Q: Which surface of the target does this nanobody cover? The target is a helix-turn-helix domain protein from Cyanobacteriota.

Target sequence: MGKAGKALKQVLETYSISQNKLAVTMGTGRPNVHRWVNEMTDPVADTLLEIRDALKKINPAAADEFIRLYLGDADHDE

Starting nanobody: EVQLLESGGGLVQPGGSLRLSCAASGRTFGIVAMAWFRQAPGKERELVSEINRRGKTVYADSVKGRFTISRDNSKNTLYLQMNSLKPEDTAVYYCNAEQRVGNREYDYWGQGTLVTVSS

Here is the predicted structure of the unmutated complex.
Amino acid sequence: MGKAGKALKQVLETYSISQNKLAVTMGTGRPNVHRWVNEMTDPVADTLLEIRDALKKINPAAADEFIRLYLGDADHDE
Amino acid sequence: EVQLLESGGGLVQPGGSLRLSCAASGRTFGIVAMAWFRQAPGKERELVSEINRRGKTVYADSVKGRFTISRDNSKNTLYLQMNSLKPEDTAVYYCNAEQRVGNREYDYWGQGTLVTVSS
């Protein structure tokens, strides 16, 4: 289940943040960000914090929305 | 640390086939996805195909139906079968792997193997 990837994809689209911009800001490989967004792999828990922190540097509203979507209502099983 | 070594590149005529291999060595536990990227002269490196631990695959639109990604977990080896090759497939092909170790993700690149499609 790629809940973090779904939240990240929506935030990047809504706030017009490129995957490359996020990857550079985080200091991670662009392929890792692409895999998360496409639900090929999931970020680990510490990486979720790094995603939030990088989004905050780019646009604080995007960081808040990422957390809201990730920790928001569970639709079903995770 | 993971080392990736690509092989199988070469010169081939349009319509031909090649099979690329990427051997992973070192501390290879925790690899959760592997991928092929390519970079033509003067262009950005682009995703060609990817496979995760569950066997889910992704292909760039430009290679769908012509390329097949696969892996042999017993040999820690990734393959790309390239059929119906076109001049626009000419590029250096790179292997990439994502590894999960503890509470972090890492990725690794190989050095690349050149594929030239020319009459």
């Amino acid at each position: 289940m790629g809940k973090a990837g779904k939240a990240l994809k929506q935030v990047l689209e809504t706030y017009s943040i490129s995957q490359n911009k996020l990857a550079v800001t985080m200091g991670t490989g662009r392929p890792n960000v692409h895999r998360w967004v496409n639900e090929m792999t999931d970020p680990v828990a510490d990486t979720l914090l790094e995603i939030r922190d990088a989004l905050k540097k780019i646009n604080p509203a995007a960081a808040d929305e990422f957390i809201r979507l990730y920790l928001g209502d569970a639709d079903h099983d995770e | 640390e993971v080392q990736l070594l690509e092989s199988g590149g070469g010169l081939v005529q349009p319509g031909g086939s090649l099979r690329l291999s990427c051997a992973a060595s070192g501390r290879t536990f925790g690899i959760v996805a592997m991928a092929w990227f390519r970079q033509a002269p003067g262009k950005e490196r682009e995703l060609v195909s990817e496979i995760n631990r569950r066997g889910k695959t992704v292909y760039a639109d430009s290679v769908k139906g012509r390329f097949t990604i696969s892996r042999d977990n017993s040999k820690n080896t990734l393959y790309l079968q390239m059929n119906s090759l076109k001049p626009e497939d000419t590029a250096v092909y790179y292997c990439n792997a994502e590894q999960r170790v503890g509470n972090r993700e890492y990725d690794y690149w190989g050095q690349g193997t050149l594929v030239t499609v020319s009459s």

A: It covers two helical stretches and the loop between them, roughly from Pro31 to Glu50 of the target. The nanobody's CDR2 lies against Arg35 and Met40, CDR1 meets Arg35 and Thr41, and CDR3 reaches across the patch, while framework residues rest on Pro31. Numbering is sequential along each chain and follows no antibody scheme. All structures and binding outcomes here are computed predictions, not measurements. Each candidate is compared with the parent sequence, meaning the best design so far.

Q: Should leucine in place of the binder's Val58 be avoided?

A: No, it boosts predicted binding. Valine at this CDR2 position rests against the target's Met40, and leucine keeps that contact while also reaching Asn38. The extra carbon probably lets it cover more of the surface where helix gives way to loop. This candidate becomes the parent sequence.

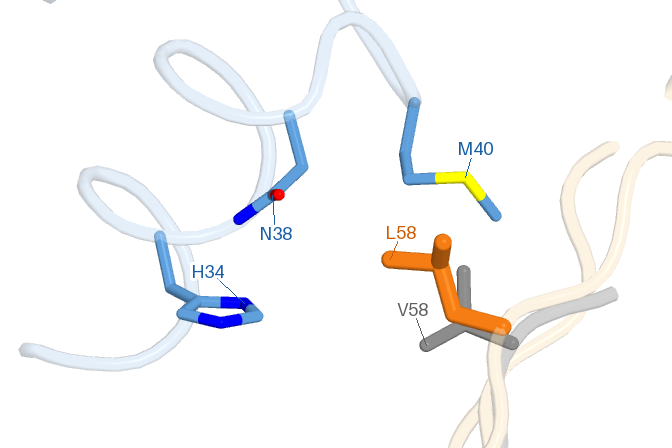
Leucine (orange) in place of binder Val58 (gray), with target His34, Asn38 and Met40 in blue. In every panel, a dashed line is a polar contact in that particular model; the text follows the consensus of the predictions, so the two can differ.

Q: What is the net effect of alanine in place of Val32 together with asparagine in place of Leu58?

A: A net loss in predicted binding, so neither edit is kept. In CDR1, alanine only grazes the target's Thr41, where valine sits snugly. Asn58 gives up leucine's packing against target Asn38 and Met40, and binder Glu98 stops packing against target Arg35. Reduced nonpolar contact is a plausible cause, but the blame can't be assigned to either edit alone.

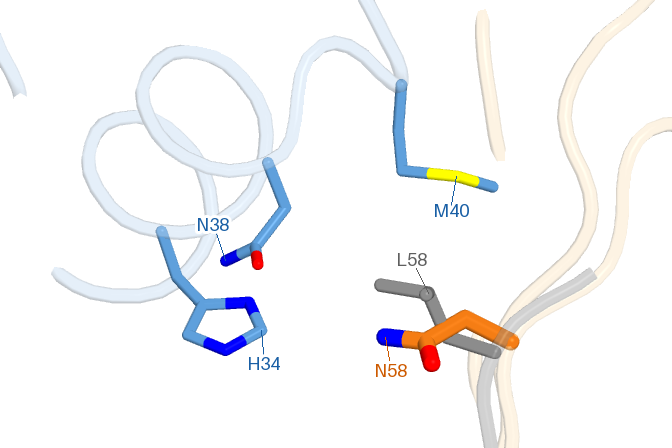
Asparagine in place of binder Leu58, with target His34, Asn38 and Met40.

Q: I'm worried asparagine in place of Glu98 might wreck binding. Should I be?

A: Yes, binding is predicted to worsen sharply. Glu98 in CDR3 forms a salt bridge with the target's Arg35, hydrogen-bonds to Thr41 and lies against Asn32. With asparagine, no reliable bound arrangement emerges. It is both shorter and uncharged, and this candidate alone can't separate those effects.

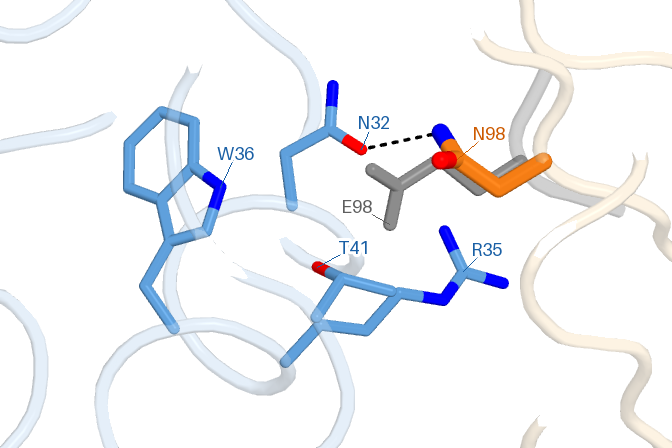
Asparagine in place of binder Glu98, with target Asn32, Arg35, Trp36 and Thr41.

Q: Should lysine in place of Asn96 be avoided?

A: Yes, predicted binding drops steeply. Asn96 in CDR3 sits against the target's Pro31 and hydrogen-bonds to Arg35. The lysine candidate can't be placed on the target with confidence, perhaps because a long, positive side chain would crowd and repel that arginine.

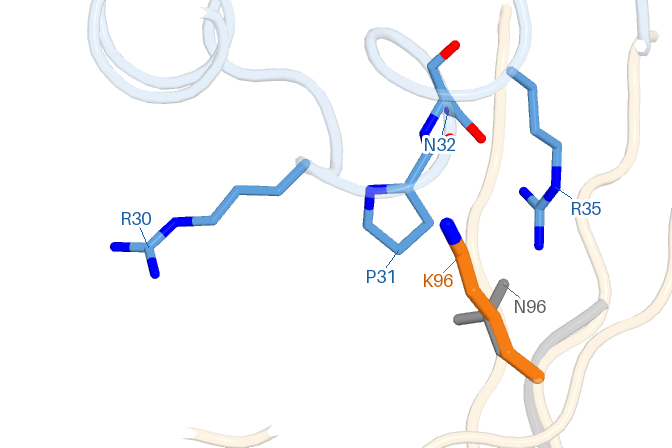
Lysine in place of binder Asn96, overlaid on the parent's pose, with target Arg30, Pro31, Asn32 and Arg35.

Q: What is the net effect of giving the parent sequence valine in place of Ile51?

A: Essentially none is predicted. Either side chain at this CDR2 position only brushes the target's Met40, so trimming a carbon changes little at the interface. The parent sequence keeps isoleucine.

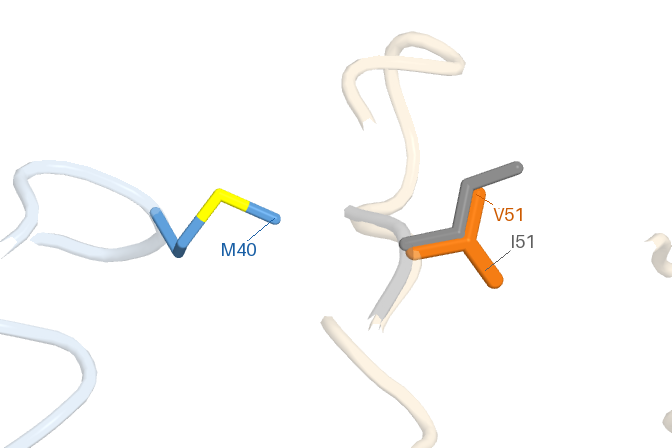
Valine in place of binder Ile51, with target Met40.

Q: Should I worry that glutamine in place of Ala33 might spoil binding?

A: Yes, binding is expected to be far weaker. This CDR1 alanine tucks its methyl group against the target's Arg35. Glutamine leaves the complex without a dependable model, which suggests there is little room for a larger side chain there.

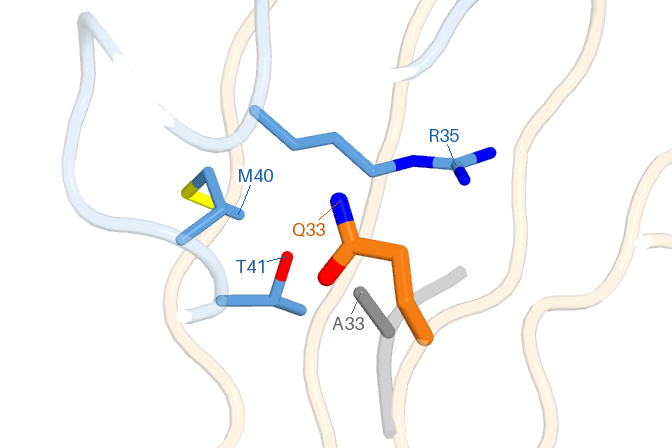
Glutamine in place of binder Ala33, with target Arg35, Met40 and Thr41.

Q: Is arginine in place of Asn52 an edit to avoid?

A: Yes, modelled binding falls a long way. Asn52 in CDR2 lies against the target's Met40 and hydrogen-bonds to its backbone. The arginine candidate has no convincing fit. A backbone bond needs close, well-aligned partners, and a long, charged side chain probably can't stand in for the compact amide.

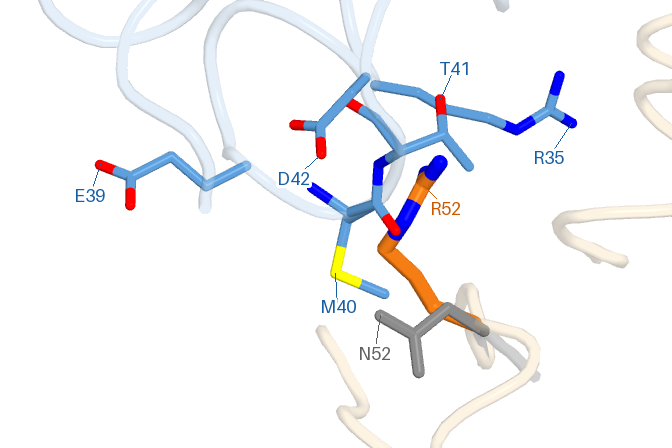
Arginine in place of binder Asn52, overlaid on the parent's pose, with target Arg35 and Glu39 through Asp42.

Q: What is the net effect of aspartate in place of the binder's Glu50?

A: A net gain in predicted binding. Both acids at this CDR2 position form a salt bridge with the target's Arg35 and lie against Arg35 and Met40, so the contacts don't explain the gain. The shorter side chain may hold the same charge in place with less flexibility. Asp50 joins Leu58 in the parent sequence.

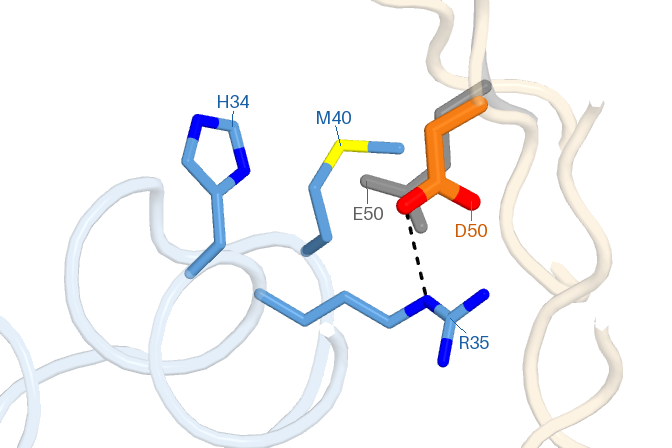
Aspartate in place of binder Glu50, with target His34, Arg35 and Met40.

Q: I'm uneasy about arginine in place of Glu105. Should I be?

A: Yes, binding is predicted to suffer badly. Glu105 in CDR3 lies along the target's Pro43, Val44 and Thr47, hydrogen-bonding to Thr47 and the Val44 backbone. Arginine yields no trustworthy complex. It swaps a hydrogen-bond acceptor for a bulkier donor, which likely can't satisfy the same partners.

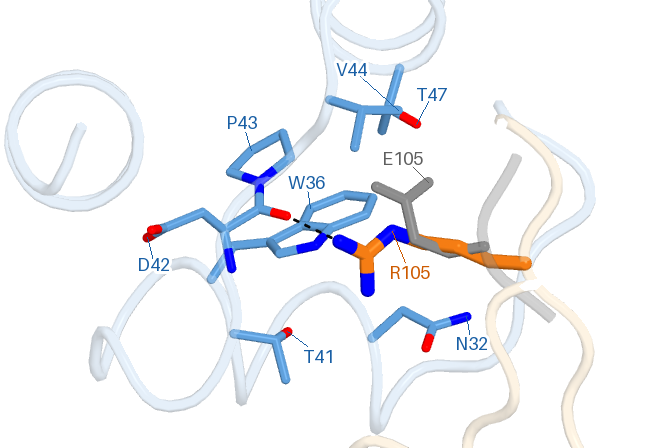
Arginine in place of binder Glu105, with target residues including Trp36, Pro43, Val44 and Thr47.

Q: Should tryptophan in place of Arg104 be avoided?

A: Yes, computed binding drops heavily. This CDR3 arginine pairs with the target's Glu50 in the starting model, though in the current parent it merely skims target Val44. Tryptophan finds no lasting contact, and neighbouring Glu105 loses its packing against target Pro43. The bulky ring may unsettle the loop, or the lost charge may matter.

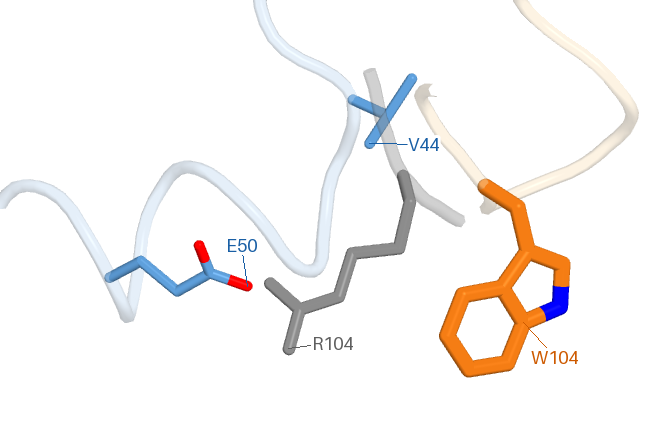
Tryptophan in place of binder Arg104, with target Val44 and Glu50.

Q: What happens overall with glutamine in place of Asn52?

A: A large loss in predicted binding. Glutamine retains the amide that asparagine uses to bond to the target's Met40 backbone, yet its binding mode is uncertain. Since arginine also fares poorly here, side-chain length seems important, down to a single extra carbon.

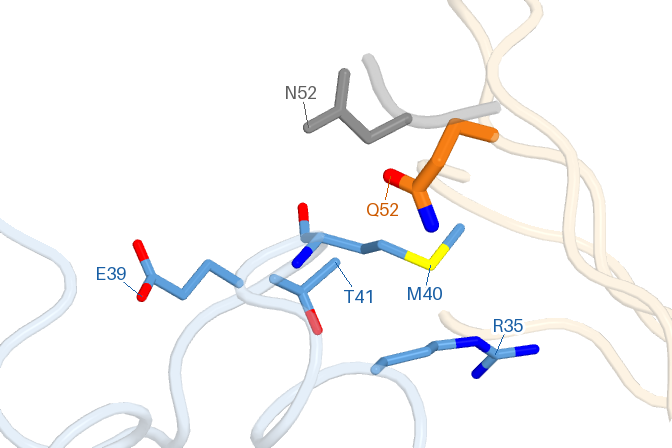
Glutamine in place of binder Asn52, with target Arg35, Glu39, Met40 and Thr41.

Q: I'm worried proline in place of Val32, along with glutamine in place of Glu98, might wreck binding. Should I be?

A: No, the pair is predicted to enhance it, and both enter the parent sequence. Proline rests on the target's Thr41 as valine does. Gln98 loses the salt bridge to target Arg35 but still lies against it, keeps the hydrogen bond to Thr41 and adds one to Asn32. The backbone of binder Tyr106 also gains a bond to target Asn32.

Given the asparagine result, reach may matter more than charge at position 98. Proline might also stiffen CDR1, and neither edit can be credited separately.

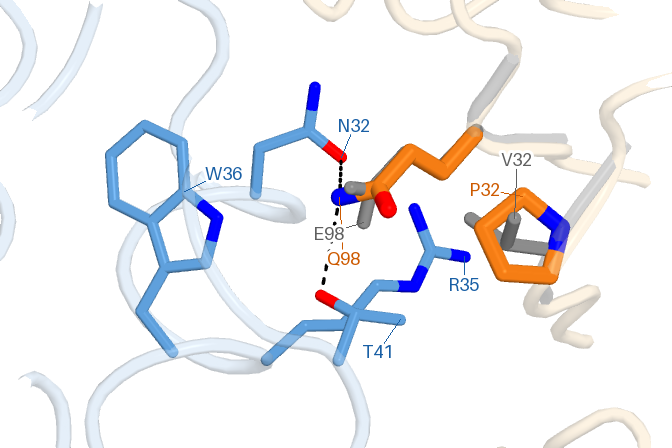
Glutamine in place of binder Glu98 and proline in place of binder Val32, with target Asn32, Arg35, Trp36 and Thr41.

Q: Should I steer clear of lysine in place of Asp107?

A: Yes, predicted binding is much poorer. In the parent, this CDR3 aspartate has only glancing contact with the target's Gly29, Pro31, Asn32 and Arg35, yet the lysine candidate can't be positioned reliably. Reversing the charge near Arg35 may turn a loose attraction into repulsion.

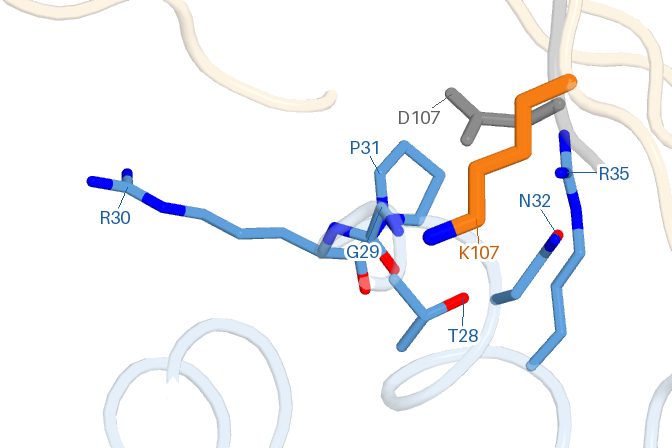
Lysine in place of binder Asp107, overlaid on the parent's pose, with target Thr28 through Asn32 and Arg35.

Q: What is the net effect of serine in place of Phe29?

A: No real change in predicted binding. Neither residue at this CDR1 position makes sustained contact with the target. Elsewhere, binder Glu105 stops packing against target Pro43 and binder Tyr106 loses its bond to target Asn32, apparently at little cost. Phenylalanine stays.

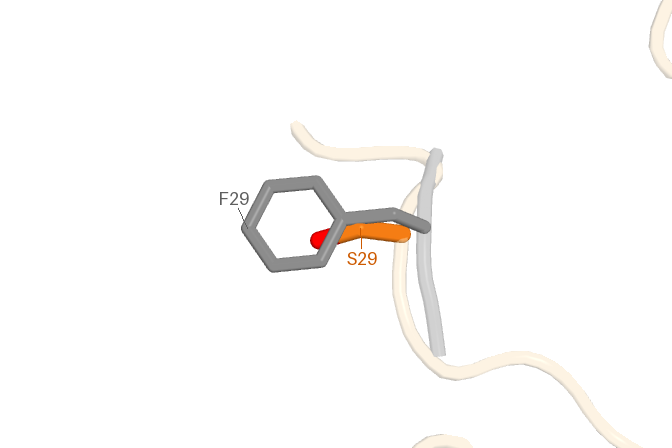
Serine in place of binder Phe29, with no target residue near enough to be drawn.

Q: Is asparagine in place of Lys56 cause for worry?

A: No, it seems to leave predicted binding alone. Lys56 in CDR2 hydrogen-bonds to the backbone of the target's Asn38 and leans on Met40, whereas asparagine hardly reaches Met40. Those lysine contacts appear dispensable, but the edit offers no gain and isn't carried forward.

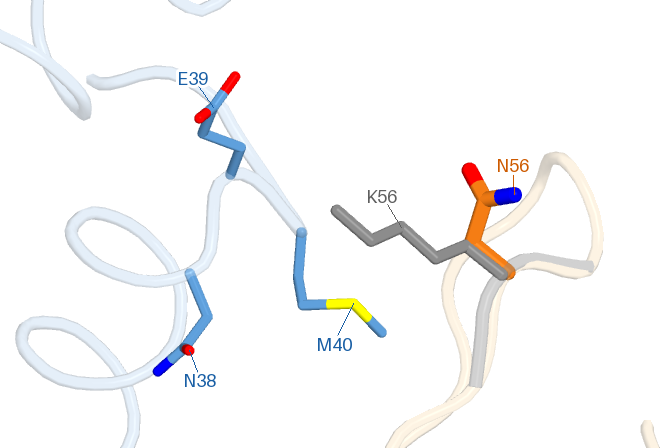
Asparagine in place of binder Lys56, with target Asn38, Glu39 and Met40.

Q: Should alanine in place of Met34 be avoided?

A: Not necessarily; it's predicted to be neutral. Both residues at this CDR1 position make only marginal contact with the target's Arg35, so methionine's bulk probably adds little to the interface. The parent sequence is unchanged.

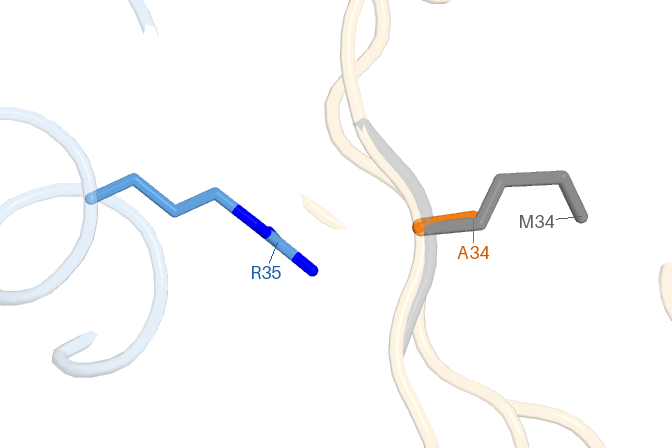
Alanine in place of binder Met34, with target Arg35.

Q: On balance, what does tryptophan in place of Glu105 do?

A: It brings a large loss in modelled binding. Tryptophan lies against the target's Trp36, Thr41, Pro43 and Thr47, hydrogen-bonds to Thr47, and bonds through its own backbone to Thr28. However, glutamate's packing and backbone bond with target Val44 disappear, as does the bond from binder Tyr106 to target Asn32. Taken with the arginine result, this suggests that new packing can't replace an acceptor facing the Val44 backbone.

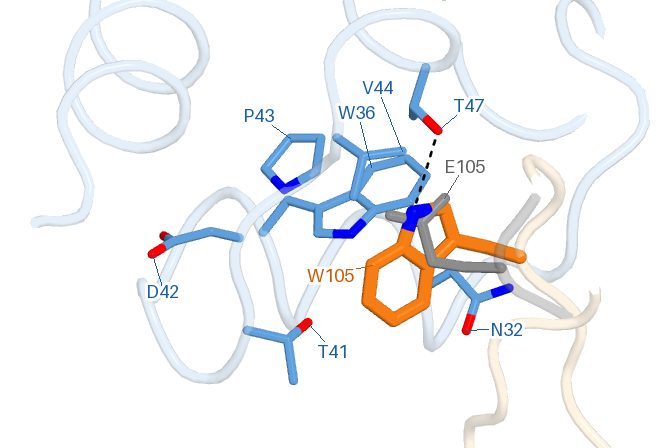
Tryptophan in place of binder Glu105, with target residues including Trp36, Thr41, Pro43, Val44 and Thr47.

Q: Should I worry about arginine in place of Glu105 now that the parent sequence carries Pro32 and Gln98?

A: Yes, binding is again predicted to be far worse. Glutamate still bonds to the target's Val44 backbone and Thr47 in this parent, and arginine again gives no credible bound structure. The edits elsewhere don't appear to relax this position's needs.

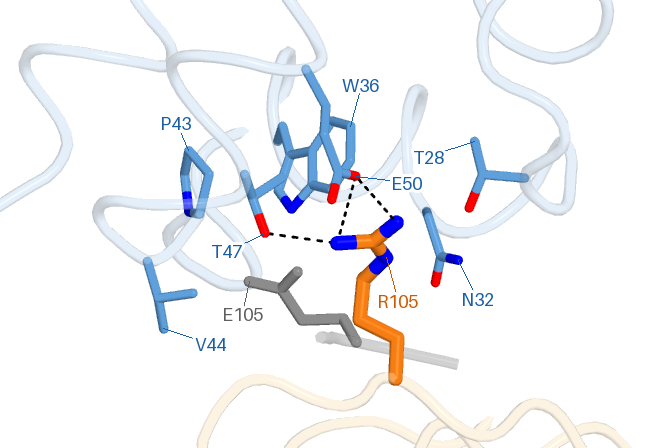
Arginine in place of binder Glu105, with target residues including Pro43, Val44, Thr47 and Glu50.

Q: Should lysine in place of Arg104 be avoided?

A: Not necessarily; predicted binding is about the same. In this parent, arginine forms a salt bridge with the target's Glu50, and lysine preserves it. Set beside the tryptophan result, that suggests a flexible, positive side chain suits the position. Arginine is retained.

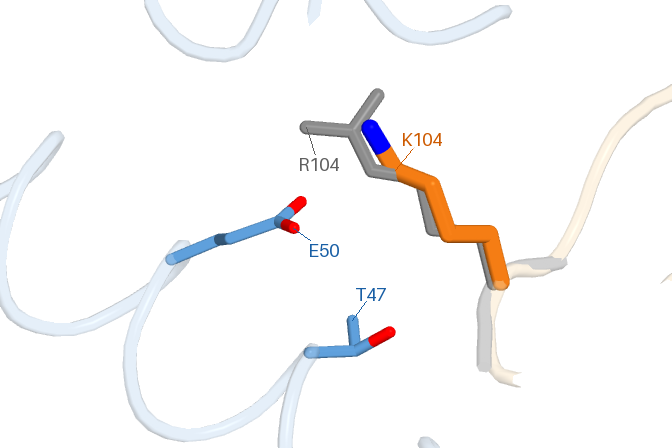
Lysine in place of binder Arg104, with target Thr47 and Glu50.

Q: Which design comes out best overall?

A: The one with proline in place of Val32, aspartate in place of Glu50, leucine in place of Val58 and glutamine in place of Glu98. It is predicted to bind far better than the starting nanobody, and its interface is modelled with confidence.

Its sequence is: EVQLLESGGGLVQPGGSLRLSCAASGRTFGIPAMAWFRQAPGKERELVSDINRRGKTLYADSVKGRFTISRDNSKNTLYLQMNSLKPEDTAVYYCNAQQRVGNREYDYWGQGTLVTVSS

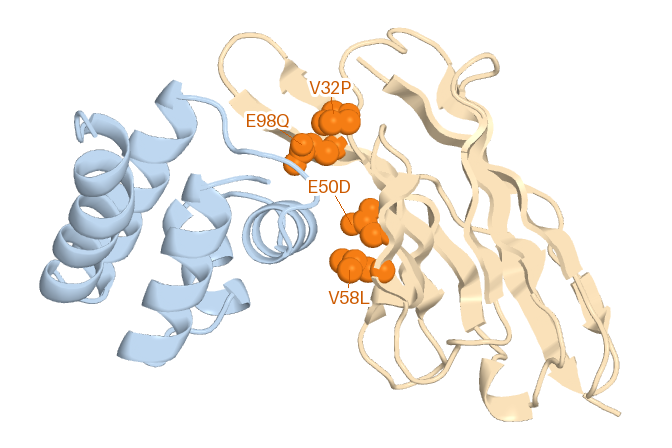
The whole final complex, with the target pale blue, the binder pale orange and the side chains that differ from the start as orange spheres.

Q: So what does this target want from a binder?

A: The predictions favor a close fit around the target's Arg35, with a small Ala33, a short acidic Asp50 and a neutral, hydrogen-bonding Asn96 on the binder. Position 98 appears to need enough polar reach to bond to target Thr41, and glutamine does best there, at least when paired with Pro32.

Around the target's Met40, they favor the short amide of binder Asn52 for the backbone and a nonpolar Leu58 for packing. Further along, they favor binder Glu105 bonding to target Val44 and Thr47, and arginine or lysine at binder position 104 facing the target's Glu50. Framework Phe37 and Trp109 rest on target Pro31, though no edit tests them, while binder positions 29, 34, 51 and 56 tolerate the substitutions tried.

The predictions argue against positive charge at binder positions 96, 105 and 107, longer side chains at 33 and 52, asparagine at 98, and tryptophan at 104 or 105.